# Designing a minibinder for a SelT/SelW/SelH family protein

The target was a SelT/SelW/SelH family protein from the Terrabacteria group, possibly a single domain of it.

Target sequence: MTEAQGHAHGDEGIAKVDIRVEGCSSQGSAWRVSSIAGEILERFANDVRSFDLARGEEGQSHLDVYFNDRLVLSTKGRAGQSDSLDAKEIEGLISEWKAKAAKS

Starting binder sequence: QETAEVETEDRTLTLEVEVVPDSGSSNIVRFTLTRSSPKQVLVLSVHVYASSAEDLEARIREALEDFRRKLKDGKVTPSELISYFLKLISLFQ

In silico complex, binder last:
């Protein structure tokens, strides 16, 4: 019997999160976000069900991050860095999400 | 949609590739890589523009063959598997 245990019989009680980053429209931004996704998956594989990279609206120059279809972070308005994310920003949001899920 | 599998005495590694048509000429291509022991599931999707359905199918087939070839003995660490997975996906961007 595999542990498939991250999601097994609900005995952990914590739902996994689907992460979606919209705005990955250029080769540079897609590559950078893919690197962050790798760091997140390596560290939080038991908490993250999927990490999807997606195009945003046409002409979008910023990145929007969704947890389970809820916007949790946007780089809109960051001068000079609107197409860049820091893995620690997403890690912090995942930690907060885990804490909230554990209390429910 | 299409699946490759490497099975050894110690574990099974599986790569699934699913194509979901998006609007217009783009496709969402979802990659699911699983490791049976210890259990690990990695999912990542990308938007892919392909010149034809045949081109996209050929790229997917090449990815599945690369998976079988490079991971054939199943002896890969969790970190190596993640690195491989991300490199594989980068070929579609």
């Amino acid at each position: 019997m595999t542990e498939a245990q991250g999601h097994a019989h609900g005995d952990e009680g914590i739902a996994k999160v689907d992460i979606r980053v919209e705005g990955c429209s250029s080769q540079g931004s897609a590559w950078r976000v893919s690197s962050i996704a790798g760091e997140i998956l390596e560290r939080f594989a038991n908490d993250v069900r999927s990490f999807d990279l997606a195009r945003g609206e046409e002409g979008q120059s910023h990145l929007d991050v969704y947890f389970n279809d809820r916007l949790v972070l946007s780089t809109k308005g960051r001068a000079g860095q609107s197409d860049s994310l820091d893995a620690k920003e997403i890690e912090g949001l995942i930690s907060e999400w885990k804490a909230k899920a554990a209390k429910s | 949609q299409e699946t490759a599998e490497v099975e050894t005495e110690d574990r099974t590694l599986t790569l699934e590739v699913e194509v979901v048509p998006d609007s217009g000429s783009s496709n969402i291509v979802r990659f699911t890589l699983t490791r049976s022991s210890p259990k690990q599931v990695l999912v990542l999707s990308v938007h892919v523009y392909a010149s034809s359905a045949e081109d996209l199918e050929a790229r997917i087939r090449e990815a599945l063959e690369d998976f079988r070839r490079k991971l054939k003995d199943g002896k890969v660490t969790p970190s190596e598997l993640i690195s491989y997975f991300l490199k594989l996906i980068s070929l579609f961007q």

Every structure and outcome here reflects a computed view of the interface, and none was measured in a lab.

## 1. K39Y and Q93H

Bearing K39Y and Q93H, the binder was predicted to bind with about the same strength as the starting design. Both positions lay in binder loops. Neither sequence could be placed reliably on the target, so there were no contacts to compare, and the starting design stayed.

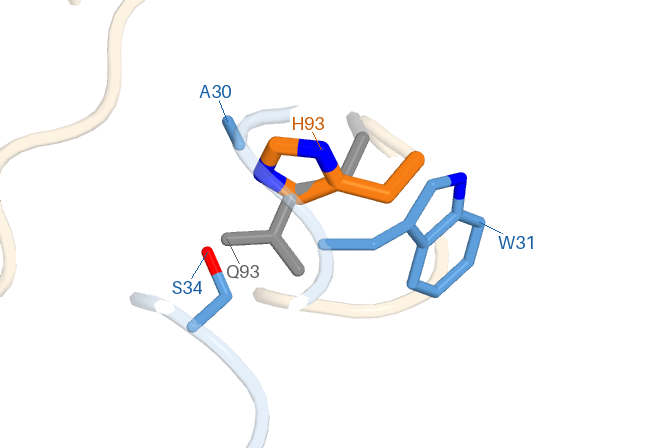
Binder Q93H with target A30, W31 and S34, showing the old side chain in gray, the new one in orange and target residues in blue. Throughout, dashed lines are the polar contacts of just the one model drawn; a bond that most other predictions lack is treated as absent in the text.

## 2. V43W, L44F and V46I

With V43W, L44F and V46I, the variant was expected to be a poorer binder than the starting design. All three enlarged side chains on the binder's fourth strand. Its placement remained uncertain, so no contact explained the drop, and the substitutions were discarded.

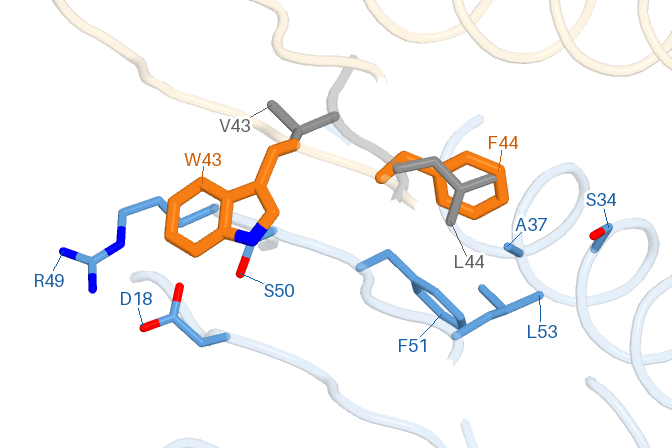
Binder L44F and V43W with target R49, S50, F51 and L53.

## 3. K39Y, L44E and Q93E

One would have expected the K39Y, L44E and Q93E variant to bind more weakly than the starting design. It added negative charge to the fourth strand and the chain's end, but again there was no dependable binding geometry to interpret. It was set aside.

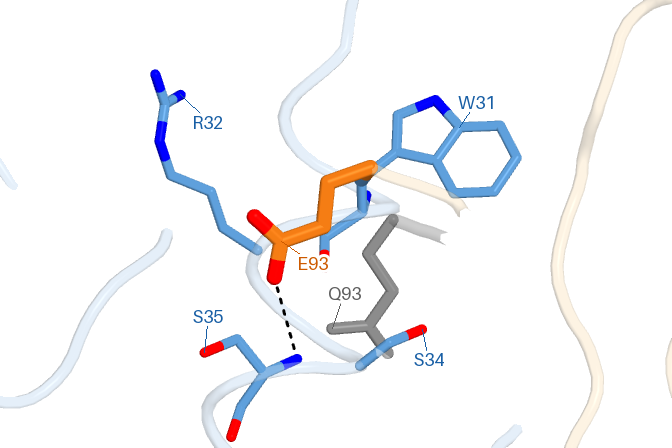
Binder Q93E with target W31, R32, S34 and S35.

## 4. L86Q

Carrying L86Q, the binder was predicted to bind far more strongly, and it became the best design so far. The complex now had a defined arrangement. Q86, on the binder's second helix, rested against target W31 and hydrogen-bonded to target S34 and S35. Glutamine's amide can pair with serine hydroxyls as leucine cannot, which probably helped locate the binder on this target helix.

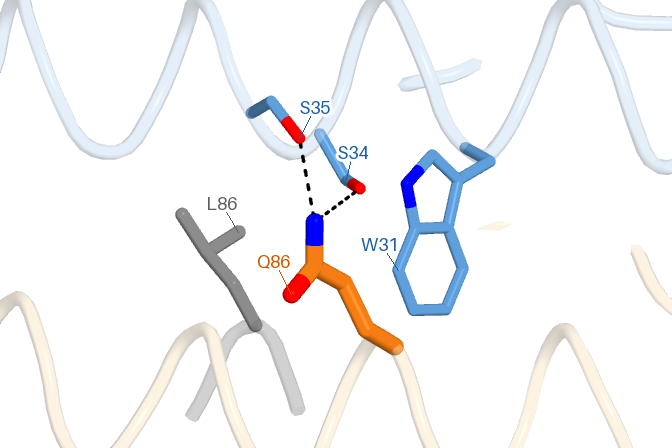
Binder L86Q with target W31, S34 and S35.

## 5. Q40D and V43E

Adding Q40D and V43E left the best design so far as the better predicted binder, so neither was kept. On the fourth strand, binder Q40 had grazed target A45 and N46, whereas D40 formed a salt bridge with target K16. Binder E43 retained valine's backbone hydrogen bonds to target R49 and F51 and its contact with S50.

The binder shifted, trading some contacts for others: its L42 and P78 left target L41, while its L44 reached it. Glutamate favors strands less than valine does, which may have contributed, but the two substitutions were not separated.

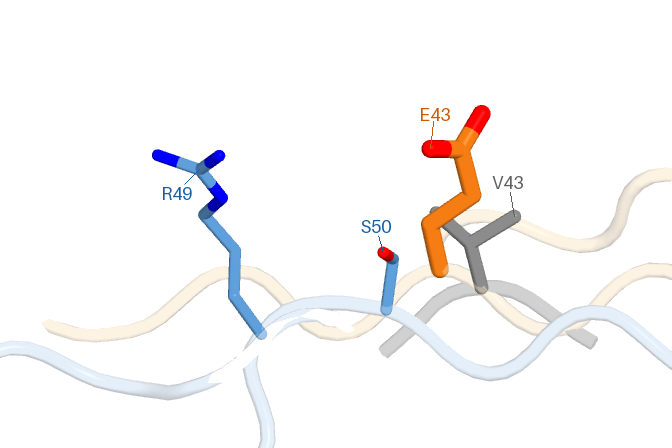
Binder V43E with target R49 and S50.

## 6. V41N and S45I

The V41N and S45I variant was expected to bind more tightly than the best design so far, and replaced it. Binder position 41 only brushed target R49, before and after. Binder I45 kept the backbone hydrogen bonds to target F51 and L53, exchanging serine's hydrogen bond to D52 for packing against it.

The binder settled differently, with its I82 reaching target L41 and its H47 bonding to the backbone of target L53. Isoleucine's preference for strands may have steadied the pairing between the chains, though V41N could also have mattered.

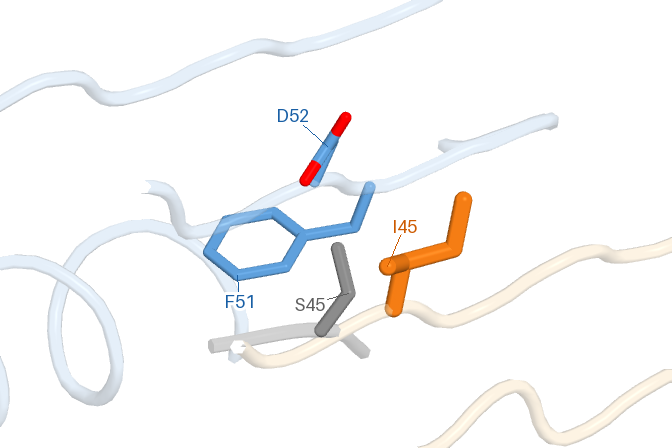
Binder S45I with target F51 and D52.

## 7. I82Q, I89P and F92R

Bearing I82Q, I89P and F92R, the binder was predicted to bind far less strongly and was dropped. Binder I82 had lain against target L41 and A45, I89 against S34, and the loop residue F92 against S34 and L53. The variant had no reliable placement. Three hydrophobic contacts were altered at once, and proline may also have disrupted the second helix.

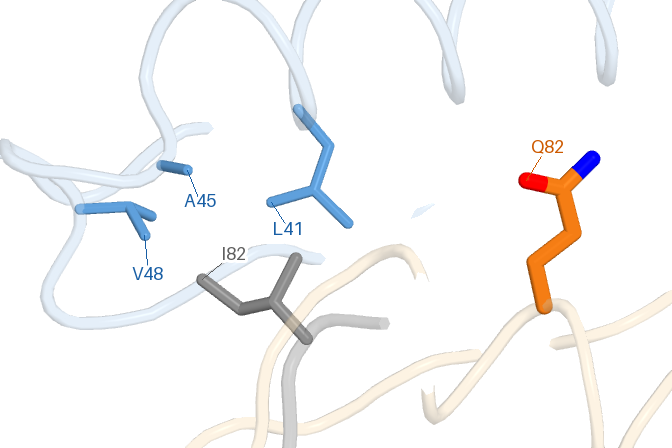
Binder I82Q with target L41, A45 and V48.

## 8. N41I and L42D

With N41I and L42D, the best design so far remained much the better binder in the prediction. Binder N41 had made only a glancing contact with target R49, while L42 had leaned on V48 and R49. The variant's position became uncertain. A carboxylate beside the nonpolar target V48 was a plausible cause, but it was not tested alone.

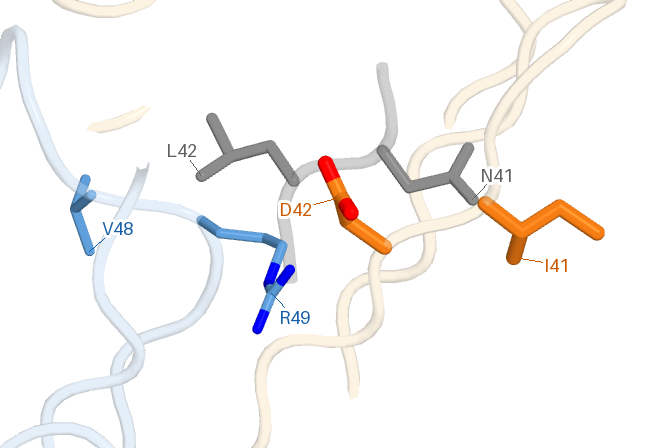
Binder L42D and N41I with target V48 and R49.

## 9. L42D, H47V and I82Y

One would have expected the L42D, H47V and I82Y variant to bind much more weakly, and it was not retained. Binder H47 had hydrogen-bonded to the backbone of target L53 and touched A54, and valine offered no polar side chain there. Aspartate again replaced binder L42, and a bulky tyrosine replaced I82 opposite target L41 and A45. With no defined complex left, their effects could not be told apart.

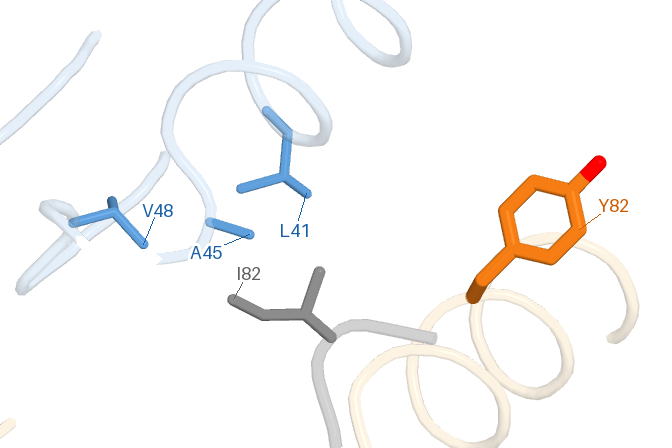
Binder I82Y with target L41, A45 and V48.

## 10. N41W, V43L and F92N

Carrying N41W, V43L and F92N, the binder was predicted to bind far less strongly, and its docking became uncertain. Tryptophan added bulk near target R49, leucine replaced the strand-favoring valine opposite target S50, and asparagine removed the ring that had covered target S34 and L53. Any of these could have contributed, and none was kept.

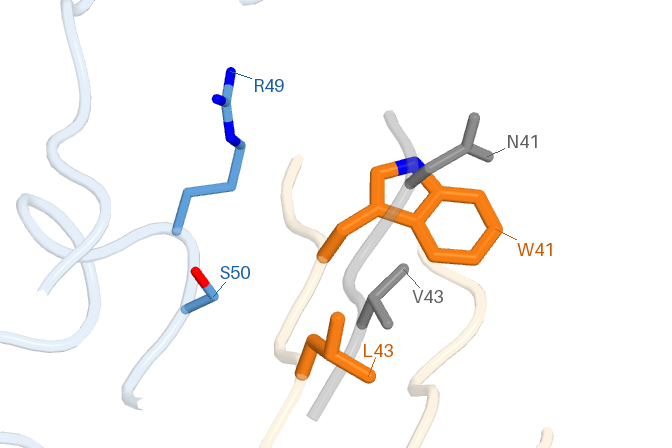
Binder V43L and N41W with target R49 and S50.

## 11. I45F, V46L and Q86M

Adopting I45F, V46L and Q86M would have given a poorer predicted binder, so the best design so far stood. Binder F45 kept its backbone pairing and touched target S50 as well as D52, while L46 met target L53 as valine had. Binder M86 lay against target W31 and S34 but gave up the hydrogen bond that Q86 was then making to the backbone of G38. The extra packing may not have repaid the loss of that bond and of two β-branched strand residues.

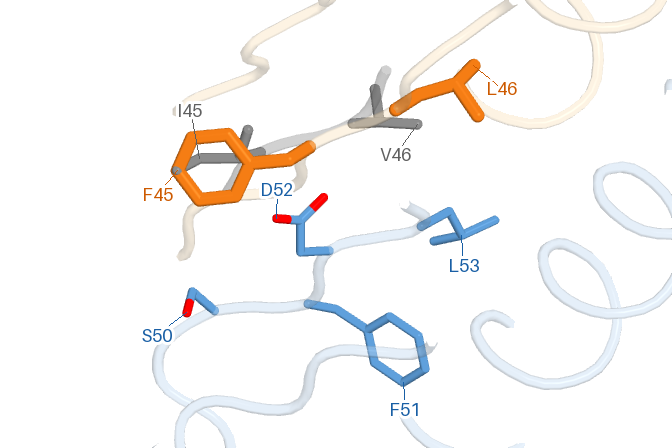
Binder I45F and V46L with target S50, F51, D52 and L53.

## 12. Y49F, P78K and F85W

The Y49F, P78K and F85W variant was expected to bind more tightly and became the best design so far. Binder F49 lay against target R55, as tyrosine had. On the second helix, P78 had made no lasting contact, whereas K78 touched target L41 and hydrogen-bonded to its backbone.

Binder F85 had met target L41 and F51, while the larger W85 spanned S34, A37, F51 and L53, bridging the target's helix and strand. The binder shifted, and its L42 left target V48. Broader aromatic packing and the new hydrogen bond were both plausible benefits, but neither was isolated.

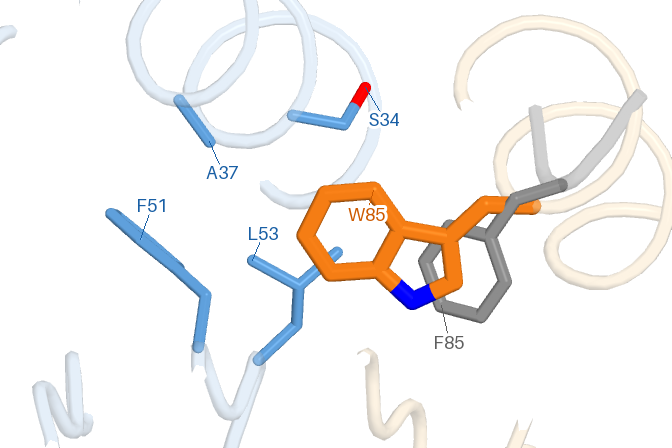
Binder F85W with target S34, A37, F51 and L53.

## 13. V43G, I45V and V46L

Bearing V43G, I45V and V46L, the binder was predicted to bind far less strongly and was discarded. These binder positions had paired with or rested on target R49 to L53, and the variant could no longer be placed with confidence. Flexible glycine may have loosened the strand, although the other two substitutions also reshaped its surface.

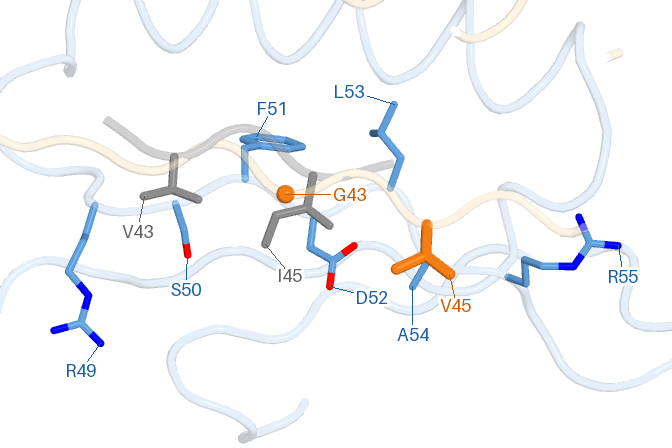
Binder I45V and V43G with target R49 to R55.

## 14. F49E

With F49E, the best design so far remained by far the better predicted binder. Binder E49 kept the contact with target R55 and added a salt bridge to it. However, the binder moved: its V46 lost target L53, and its H47 lost both hydrogen bonds to that residue. The ring, whether tyrosine or phenylalanine, apparently supported the strand pairing in a way that an opposite charge could not.

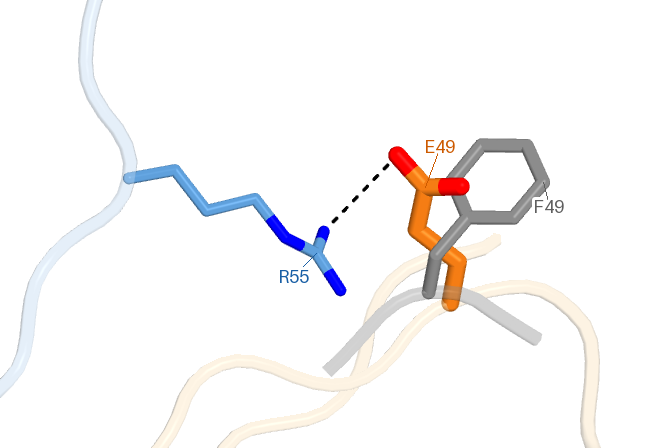
Binder F49E with target R55.

## 15. S90R

One would have expected the S90R variant to bind about as tightly as the best design so far, which stayed in place. On the second helix, S90 had skimmed target Q27, while the longer R90 reached W31. Binder Q86 meanwhile lost its packing against target S34, so the changes may have offset each other.

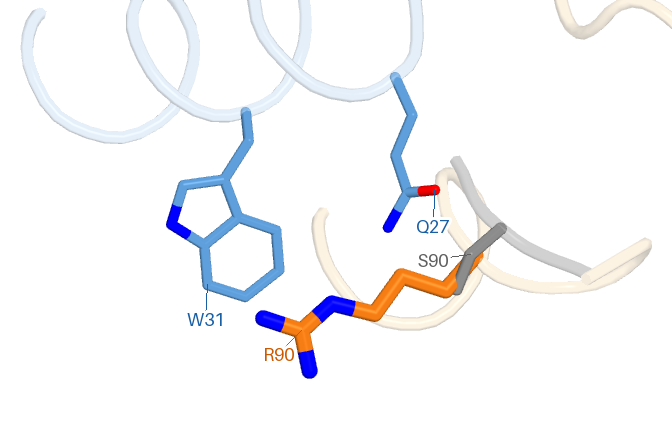
Binder S90R with target Q27 and W31.

## 16. L44M, Q86N and I89V

Carrying L44M, Q86N and I89V, the binder was predicted to bind far less strongly and was not kept. Binder L44 had lightly touched target L41 and F51, Q86 had bonded to S34 and S35, and I89 had nestled against Q27, A30 and W31. The variant had no settled placement. Asparagine and valine are each one carbon shorter than the residues they replaced, and may have fallen short of the target helix.

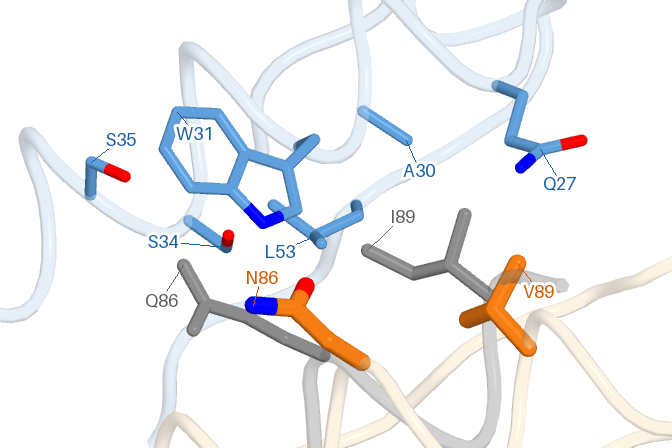
Binder I89V and Q86N with target Q27, A30, W31, S34 and S35.

## 17. I28W, S90R and L91A

With I28W, S90R and L91A, the best design so far was outperformed in the prediction, and all three were carried forward. On the binder's third strand, I28 had touched only target R55, while W28 also reached S25. Binder H47 lost its own contact with R55. Binder R90 merely grazed target Q27, and position 91 made no persistent contact in either form.

Since S90R alone had changed little, the broad tryptophan ring was a likely contributor, though an indirect effect of L91A could not be excluded.

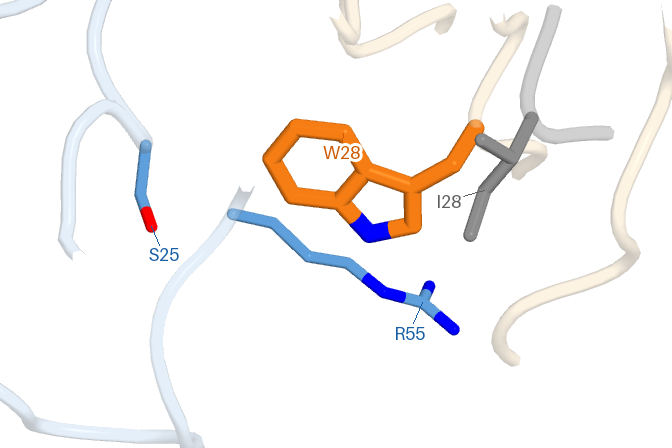
Binder I28W with target S25 and R55.

## 18. Q40R, L44A and I45V

The Q40R, L44A and I45V variant was expected to bind much more weakly and was dropped. Binder Q40 had brushed target A45 and N46, L44 had lightly met L41 and F51, and I45 had lain against D52. The complex lost its defined arrangement. Trimming two neighboring side chains may have undermined the pairing strand, but the added charge was not tested separately.

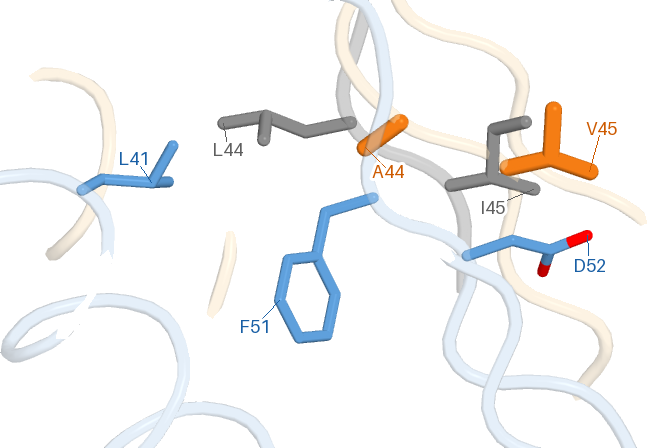
Binder I45V and L44A with target L41, F51 and D52.

## The final design

The best design overall came from step 17 and carried I28W, V41N, S45I, Y49F, P78K, F85W, L86Q, S90R and L91A. It had a confidently modelled interface and was predicted to bind far more strongly than the starting design.

Final binder sequence: QETAEVETEDRTLTLEVEVVPDSGSSNWVRFTLTRSSPKQNLVLIVHVFASSAEDLEARIREALEDFRRKLKDGKVTKSELISYWQKLIRAFQ

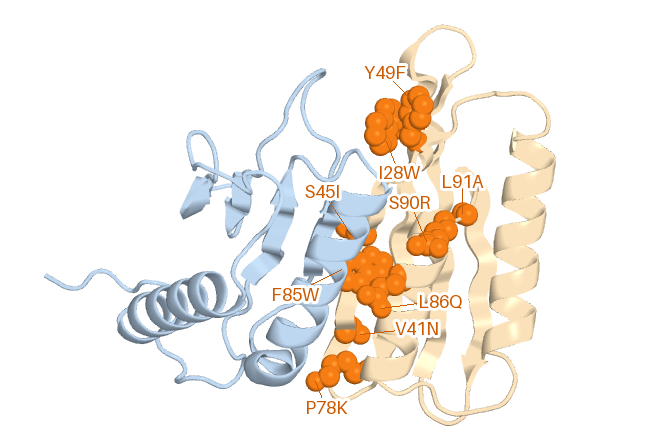
The final complex, with the target in pale blue, the binder in pale orange and side chains that differ from the start as orange spheres.

## What the target wants from a binder

The predictions favored a strand paired backbone to backbone with target R49, F51 and L53, through binder V43, I45 and H47. They favored β-branched residues at binder 43, 45 and 46, histidine at 47 to bond with target D52 and L53, and aromatic rings at binder 28 and 49, toward target R55.

Alongside that strand, they favored a helix presenting W85 between the target's helix and strand, with I82 against target G38 and L41 and I89 against Q27, A30 and W31. Binder Q86, bonding to target S34, gave the clearest single predicted gain. Binder K78 and Q93 added hydrogen bonds to the backbone of target L41 and to Q27.

The predictions disfavored trading the ring at binder 49 for glutamate, despite the salt bridge. They also disfavored acidic or smaller residues at binder 42 to 44, proline in the helix, and shorter side chains at 86 and 89, although those were only ever tried in combinations.